Side-chain replacements in a nanobody against a Sel1 repeat family protein

The target was a Sel1 repeat family protein from Saccharophagus degradans, with the sequence: MYSIGLGYGFAGKHNLEKAYYILAAAEEVPAAYLALGNIYRESDMDQAIAWYVRFANTKSEGYGYGAYMLSGIYQKLEQPEKASYWLSVCIESSMGADCVK

The starting nanobody, numbered sequentially along its chain, was: EVQLVESGGGLVQPGGSLRLSCAASGRSISFYSMAWFRQAPGQEREFVAGINGVGGYTLYADSVRGRFTNSRDNSKNTLYLQMNSLRAEDTAVYYCAAVDLDKFSLPGRPDGIDYWGQGTLVTVSS

Folding the sequences together gives this model.
């Protein structure tokens, strides 16, 4: 399901892309959680946060990027304790120093 | 912003192999989904292979599936395309492309690619 969504994304068919990421998330594919976080970030911040948290908690390859996004979100929400927490999660990941950019 | 430089192109006989590299600088490729495109003379630029920025998922155009392998090495900040069983129809300029991961899942629009390399020429000729 996720790779099908990815193919529709490259083809510019974003409605189908989103639909397949939803299906992939129901099958617990971690990369789909990040994709859904990105999709909702501009329209429904609470849902975006939930998807990014779900992704980061998988500790799967790339989870640090989810934590990177959460740190930035909580900085904008003026919640510095949560922002610091997620920054530390990002720094512990393979992203390391890239987290502070 | 990231800068992308392709290398590894050249002249090869049908059935041969080449490995293309896309060296990135300025920012870590951990922030991008990345892809290879190609453009033959007189034709539109076409998708060849993609790899998402997280999770290592890869996607191939039907014309190259089973012959080409896309991979990335974040520690070297480099994207690779291993091309085997090359055919005359694979002759093209090959471009590396990158899209910020914070975009709506992937660049799908013609103007959706954020960064392009300059390209490297692959010629498959007997």
């Amino acid at each position: 399901m996720y790779s099908i969504g990815l193919g529709y994304g490259f083809a510019g068919k974003h409605n189908l892309e989103k639909a397949y990421y939803i299906l992939a998330a129901a099958e617990e594919v971690p990369a789909a959680y990040l994709a859904l976080g990105n999709i909702y970030r501009e329209s429904d911040m609470d849902q975006a946060i939930a998807w990014y948290v779900r992704f980061a908690n998988t500790k799967s390859e790339g989870y640090g990027y989810g934590a990177y996004m959460l740190s930035g979100i909580y900085q904008k929400l003026e919640q510095p304790e949560k922002a610091s927490y997620w920054l530390s999660v990002c720094i512990e990941s393979s992203m390391g120093a890239d987290c502070v950019k | 912003e990231v800068q992308l430089v392709e290398s590894g192109g050249g002249l090869v006989q049908p059935g041969g192999s080449l490995r293309l590299s896309c060296a990135a600088s300025g920012r870590s490729i951990s922030f991008y989904s990345m892809a290879w495109f190609r453009q033959a003379p007189g034709q539109e630029r076409e998708f060849v292979a993609g790899i998402n920025g997280v999770g290592g998922y890869t996607l191939y155009a039907d014309s190259v599936r089973g012959r080409f392998t896309n991979s990335r090495d974040n520690s070297k900040n480099t994207l690779y395309l291993q091309m085997n069983s090359l055919r005359a129809e694979d002759t093209a300029v090959y471009y590396c492309a990158a899209v910020d991961l914070d975009k709506f899942s992937l660049p799908g629009r013609p103007d959706g690619i954020d960064y392009w390399g300059q390209g490297t020429l692959v010629t498959v000729s007997s």

All structures and binding outcomes described here came from computational prediction, and none was measured.

The variant p.Asn52Pro, in the nanobody's CDR2, ranked about level with the starting design, which remained the baseline. Asn52 had hydrogen-bonded to target Tyr2 and lain against both Tyr2 and Leu6. Proline, which has no polar side chain, kept only the Leu6 contact, suggesting that the hydrogen bond was dispensable.

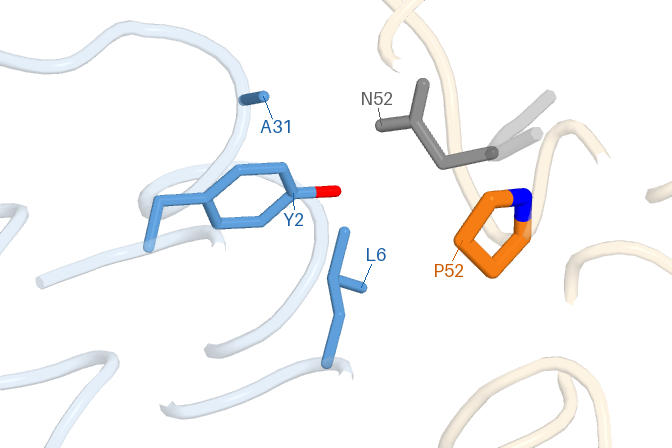
The p.Asn52Pro site with target Tyr2, Leu6 and Ala31, showing the old side chain in gray, the new one in orange and target residues in blue. Dashes in these pictures mark polar contacts in a single prediction; the text goes by what most predictions agree on, which may be fewer bonds.

With p.Ala35Ile in CDR1, the nanobody was far less likely to bind, by the model. Ala35 had rested against target Phe10, whereas the variant could not be placed reliably on the target. Isoleucine is also nonpolar, so its branched bulk was the probable difficulty.

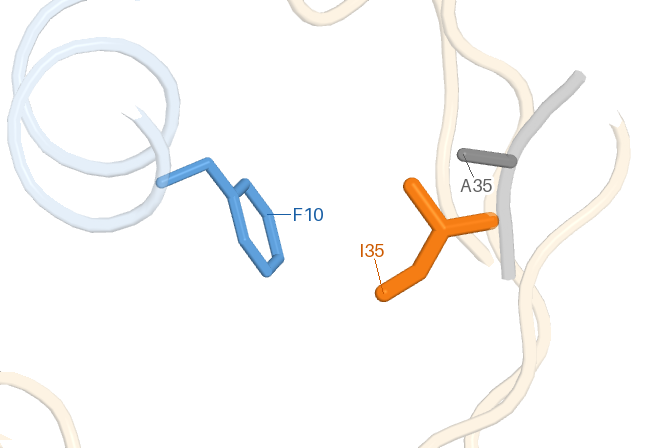
The p.Ala35Ile site with target Phe10.

Predicted binding was also much weaker with p.Val54Ser in CDR2. Val54 had sat against target Leu34 and Phe55, and the serine variant yielded no dependable binding arrangement. A small, polar side chain would presumably cover this hydrophobic patch poorly.

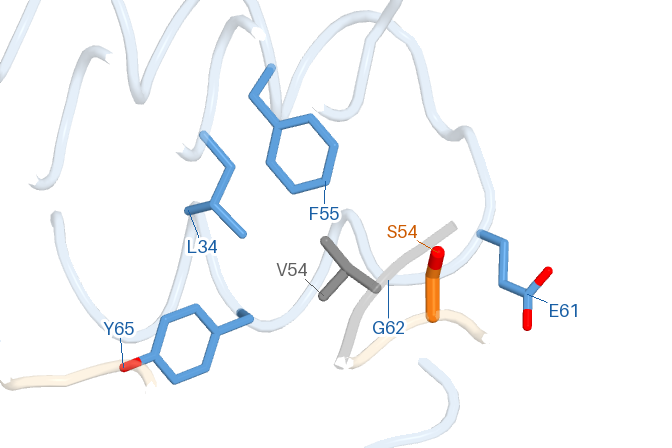
The p.Val54Ser variant overlaid on the earlier design's pose, with target Leu34, Phe55, Glu61, Gly62 and Tyr65.

The CDR3 replacement p.Asp102Ser raised computed binding and was carried into the baseline. Asp102 had touched target Met69 and made backbone hydrogen bonds to Arg41 and Tyr65, of which serine retained only the Tyr65 bond. Nearby, nanobody Asp100 gained a hydrogen bond to Tyr65 and Phe104 reached target Asn38, although nanobody Leu59 left Phe10. Since the aspartate had bonded through its backbone, its charge may have been unnecessary, and removing it may have let the loop settle better.

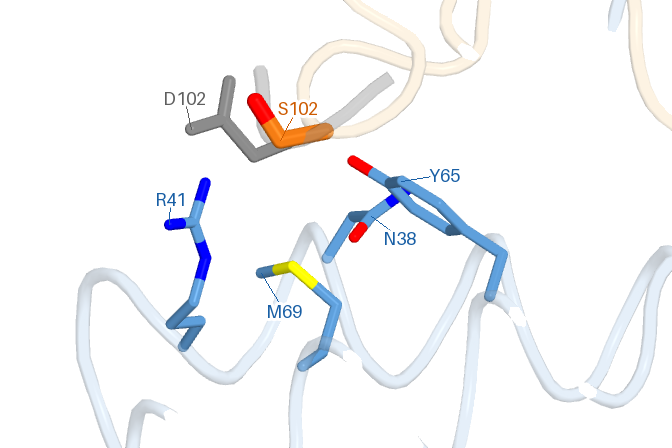
The p.Asp102Ser site with target Asn38, Arg41, Tyr65 and Met69.

The variant p.Tyr57Ile, in CDR2, was predicted to bind more weakly than this baseline. Tyr57 had lain across target Tyr2 and Leu6, but isoleucine reached only Tyr2. The shorter side chain appeared to be an incomplete substitute for tyrosine along this helix.

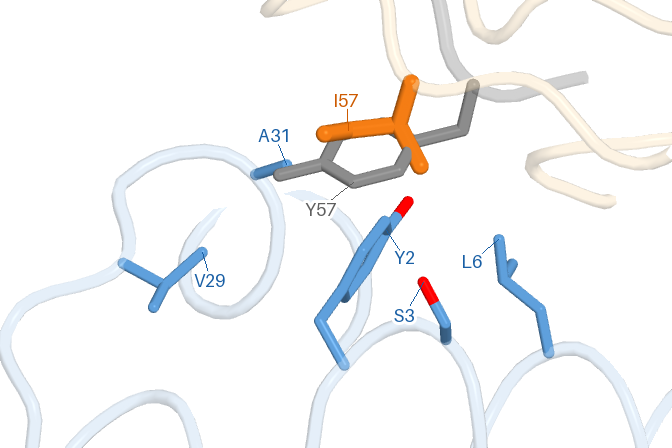
The p.Tyr57Ile site with target Tyr2, Ser3, Leu6, Val29 and Ala31.

Computed binding was essentially unchanged by p.Ser102His, and serine was retained. Histidine kept the backbone bond to target Tyr65 and added contact with Met69, while nanobody Leu59 returned to Phe10. Against this, nanobody Asp100 and Ser105 lost their hydrogen bonds to target Tyr65 and Glu17, respectively. The position seemed to have room for a ring, with gains and losses roughly cancelling.

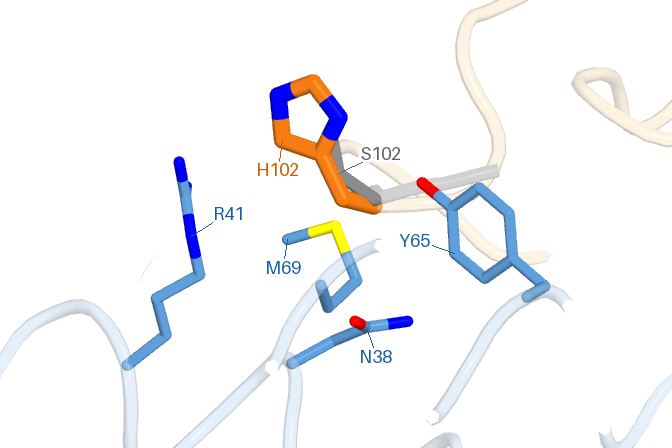
The p.Ser102His site with target Asn38, Arg41, Tyr65 and Met69.

In CDR1, p.Arg27Leu ranked worse than the baseline. Arg27 had hydrogen-bonded to target Tyr68, whereas leucine made no lasting contact with the target. The bond from nanobody Ser105 to Glu17 also disappeared, though Leu59 regained Phe10. The site probably benefited from arginine's reach and hydrogen-bond donors, which leucine lacks.

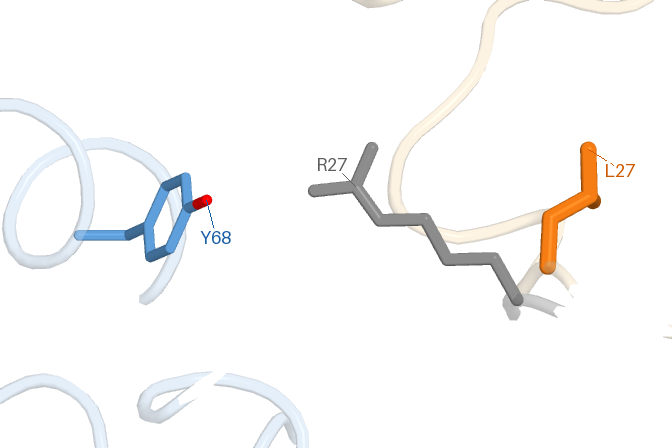
The p.Arg27Leu site with target Tyr68.

The CDR3 variant p.Pro107Trp was about as likely to bind as the baseline, by the model, and was not adopted. Pro107 had only grazed target Phe10, and tryptophan merely brushed Leu6 instead, while the bond between nanobody Ser105 and Glu17 was lost. The large ring evidently found no close fit.

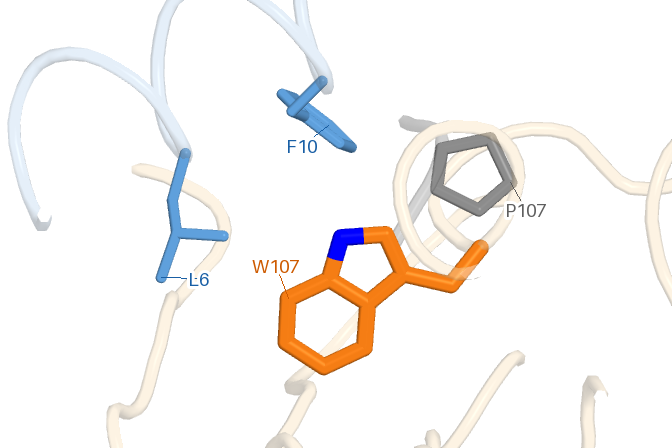
The p.Pro107Trp site with target Leu6 and Phe10.

Predicted binding was stronger with p.Asn52Tyr, which joined Ser102 in the baseline. Tyrosine gave up the asparagine's hydrogen bond to target Tyr2 and packed against Leu6, and nanobody Leu59 recovered its contact with Phe10. Proline had also touched Leu6 without any benefit, so the advantage may have come from the broader aromatic surface covering this nonpolar helix face.

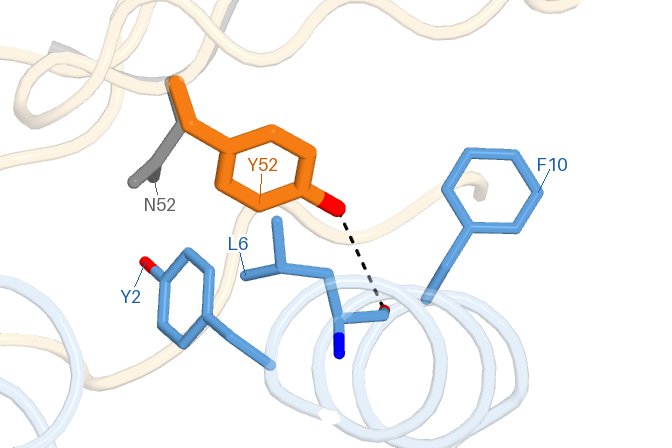
The p.Asn52Tyr site with target Tyr2, Leu6 and Phe10.

The variant p.Pro107Ile was predicted to bind far more tightly and became the baseline. Where proline had scarcely met target Phe10, isoleucine packed against it. In CDR3, Phe104 gained target Leu6 and lost Ile39, and Gly108 lost a hydrogen bond between its backbone and that of Phe10. In CDR1, Arg27 bonded to the backbone of target Lys101, and the Ser28 backbone bonded to Asp98. A branched aliphatic side chain apparently fitted Phe10 as neither proline nor tryptophan had, and may have helped seat the whole nanobody.

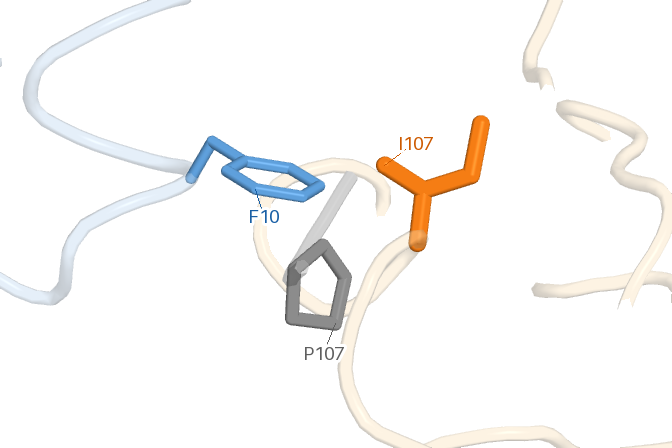
The p.Pro107Ile site with target Phe10.

Computed binding went down sharply with p.Tyr57Phe. In this baseline Tyr57 contacted target Tyr2, Ser3 and Leu6. Phenylalanine kept the latter two but lost Tyr2, and nanobody Ser105 lost its bond to Glu17. Together with the isoleucine result, this suggested that the entire tyrosine side chain mattered. Its hydroxyl had shown no hydrogen bond, however, so the contacts did not fully explain the size of the drop.

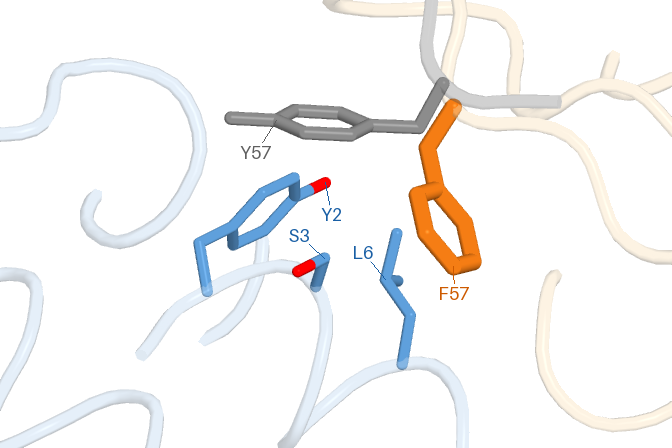
The p.Tyr57Phe site with target Tyr2, Ser3 and Leu6.

The CDR3 replacement p.Gly108Asn ranked far worse than the baseline. Glycine had been at the margin of target Phe10, and asparagine pressed directly against it. Meanwhile the nanobody's framework Phe47 lost Phe10, Phe104 lost target Tyr21, and Ser105 lost its bond to Glu17. The added side chain probably crowded out better partners or disturbed a loop shape that relied on glycine.

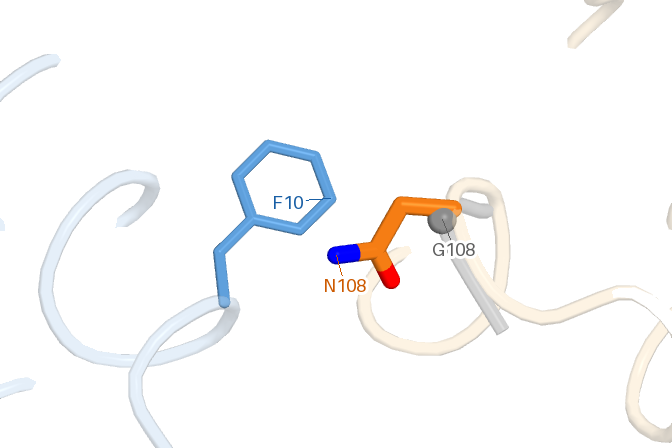
The p.Gly108Asn site with target Phe10.

The double variant p.Gly53Leu + p.Leu101Tyr, spanning CDR2 and CDR3, was predicted to bind much more weakly. Gly53 had lightly touched target Glu61, whereas Leu53 lay against Tyr65. Tyr101 preserved the leucine's Tyr65 contact and backbone bond to Asn38, adding contact with Leu34 and a hydrogen bond to Tyr2. Nanobody Phe104 gained Asn38, but the bonds from Ser28 to target Asp98 and from Ser105 to Glu17 were lost. The extra bulk may have shifted the nanobody, although neither replacement could be singled out.

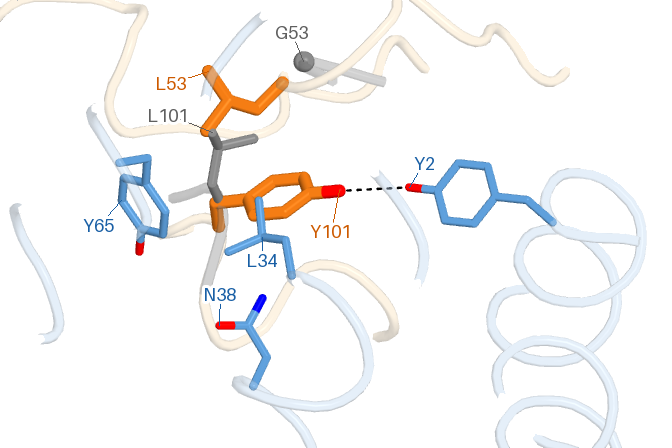
The p.Gly53Leu + p.Leu101Tyr sites with target Tyr2, Leu34, Asn38 and Tyr65.

By the model, p.Gly53Asp likewise made the nanobody far less likely to bind. Aspartate touched and hydrogen-bonded to target Tyr2, but neighboring Val54 exchanged target Ala31 for Gly62. Further away, nanobody Arg27 lost its bond to the Lys101 backbone, and Ser105 left target Gly9. Both variants with a side chain at position 53 had thus gained local contacts and lost distant ones, consistent with a need for glycine's small size or flexibility.

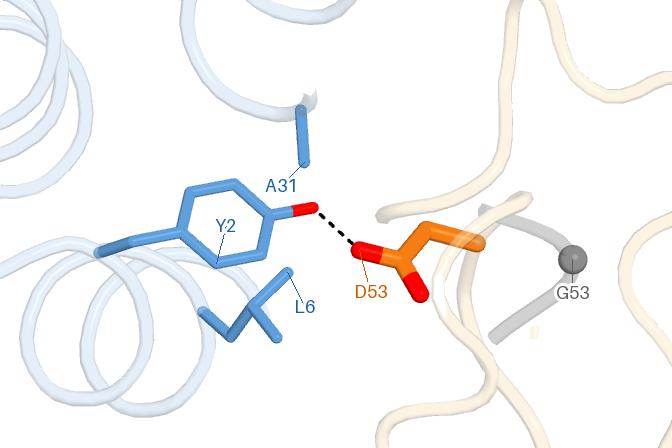
The p.Gly53Asp site with target Tyr2, Leu6 and Ala31.

Predicted binding was far weaker with p.Ser105Pro in CDR3. Serine had nestled against target Gly9 and hydrogen-bonded to Glu17, while proline contacted Leu6 instead. Adjacent Phe104 lost both Leu6 and Tyr21, and nanobody Arg27 lost its bond to Lys101. The Glu17 bond had vanished in earlier variants at little cost, so a poor fit beside Gly9 and distortion of the loop were likelier causes.

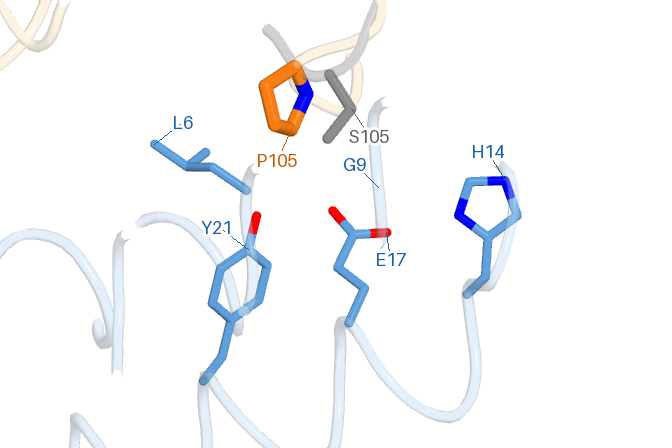
The p.Ser105Pro site with target Leu6, Gly9, His14, Glu17 and Tyr21.

The CDR3 pair p.Asp100Glu + p.Ser102Tyr ranked better, and both replacements entered the baseline. Asp100 had hydrogen-bonded to target Tyr65, which glutamate only skimmed. Ser102, by this stage, hydrogen-bonded to Arg41 and touched Met69. Tyrosine packed against both and kept the backbone bond to Tyr65. An aromatic ring can lie well along arginine and methionine side chains, which offered a plausible explanation, but neither replacement was tested alone.

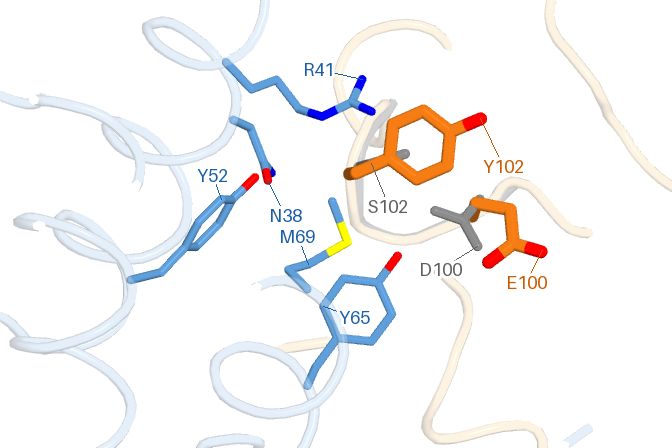
The p.Asp100Glu + p.Ser102Tyr sites with the target's Asn38, Arg41, Tyr52, Tyr65 and Met69.

With p.Ser105Asn, computed binding fell steeply from the new baseline. Asparagine maintained the hydrogen bond to target Glu17 but lost serine's contact with Gly9. Proline had lost that contact too, suggesting that the close approach to the helix at Gly9 called for a very small side chain and that the hydrogen bond alone was insufficient.

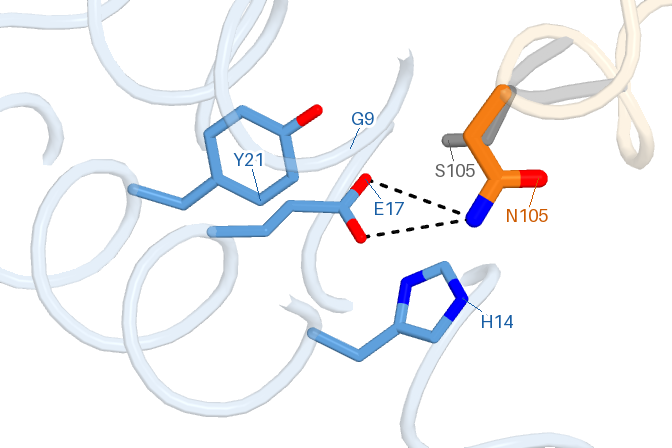
The p.Ser105Asn site with target Gly9, His14, Glu17 and Tyr21.

The best design overall therefore differed from the start by p.Asn52Tyr + p.Asp100Glu + p.Asp102Tyr + p.Pro107Ile. It ranked far better than the starting nanobody, and its interface was predicted with confidence.

Its sequence was: EVQLVESGGGLVQPGGSLRLSCAASGRSISFYSMAWFRQAPGQEREFVAGIYGVGGYTLYADSVRGRFTNSRDNSKNTLYLQMNSLRAEDTAVYYCAAVELYKFSLIGRPDGIDYWGQGTLVTVSS

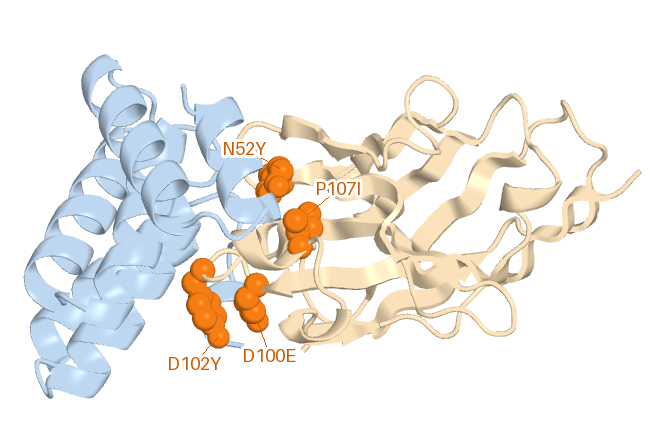
The whole final complex, with the target in pale blue, the nanobody in pale orange and side chains differing from the start as orange spheres.

Taken together, the predictions favored well-fitted nonpolar cover of the target helix bearing Tyr2, Leu6 and Phe10. Nanobody Tyr52, Tyr57 and Phe104 covered Leu6, while Phe47, Leu59 and Ile107 gathered around Phe10. Tyrosine was preferred at positions 52 and 57, and a branched aliphatic residue at 107. Nanobody Val54 supplied a hydrophobic partner for target Ala31, Leu34 and Phe55.

On the neighboring surface, nanobody Leu101 and Tyr102 anchored CDR3 through backbone bonds to target Asn38 and Tyr65, and position 102 fared better with uncharged residues than with aspartate. In CDR1, the model favored a long hydrogen-bond donor at 27, directed toward target Tyr68 and Lys101. Beside it, nanobody Phe31, which was never varied, lay against Tyr65, Tyr68, Met95 and Asp98.

The predictions argued against enlarging nanobody Ala35, Gly53, Ser105 or Gly108, putting a small polar residue at 54, or trimming Tyr57. A new local contact was generally not favored when it displaced established ones elsewhere in the interface.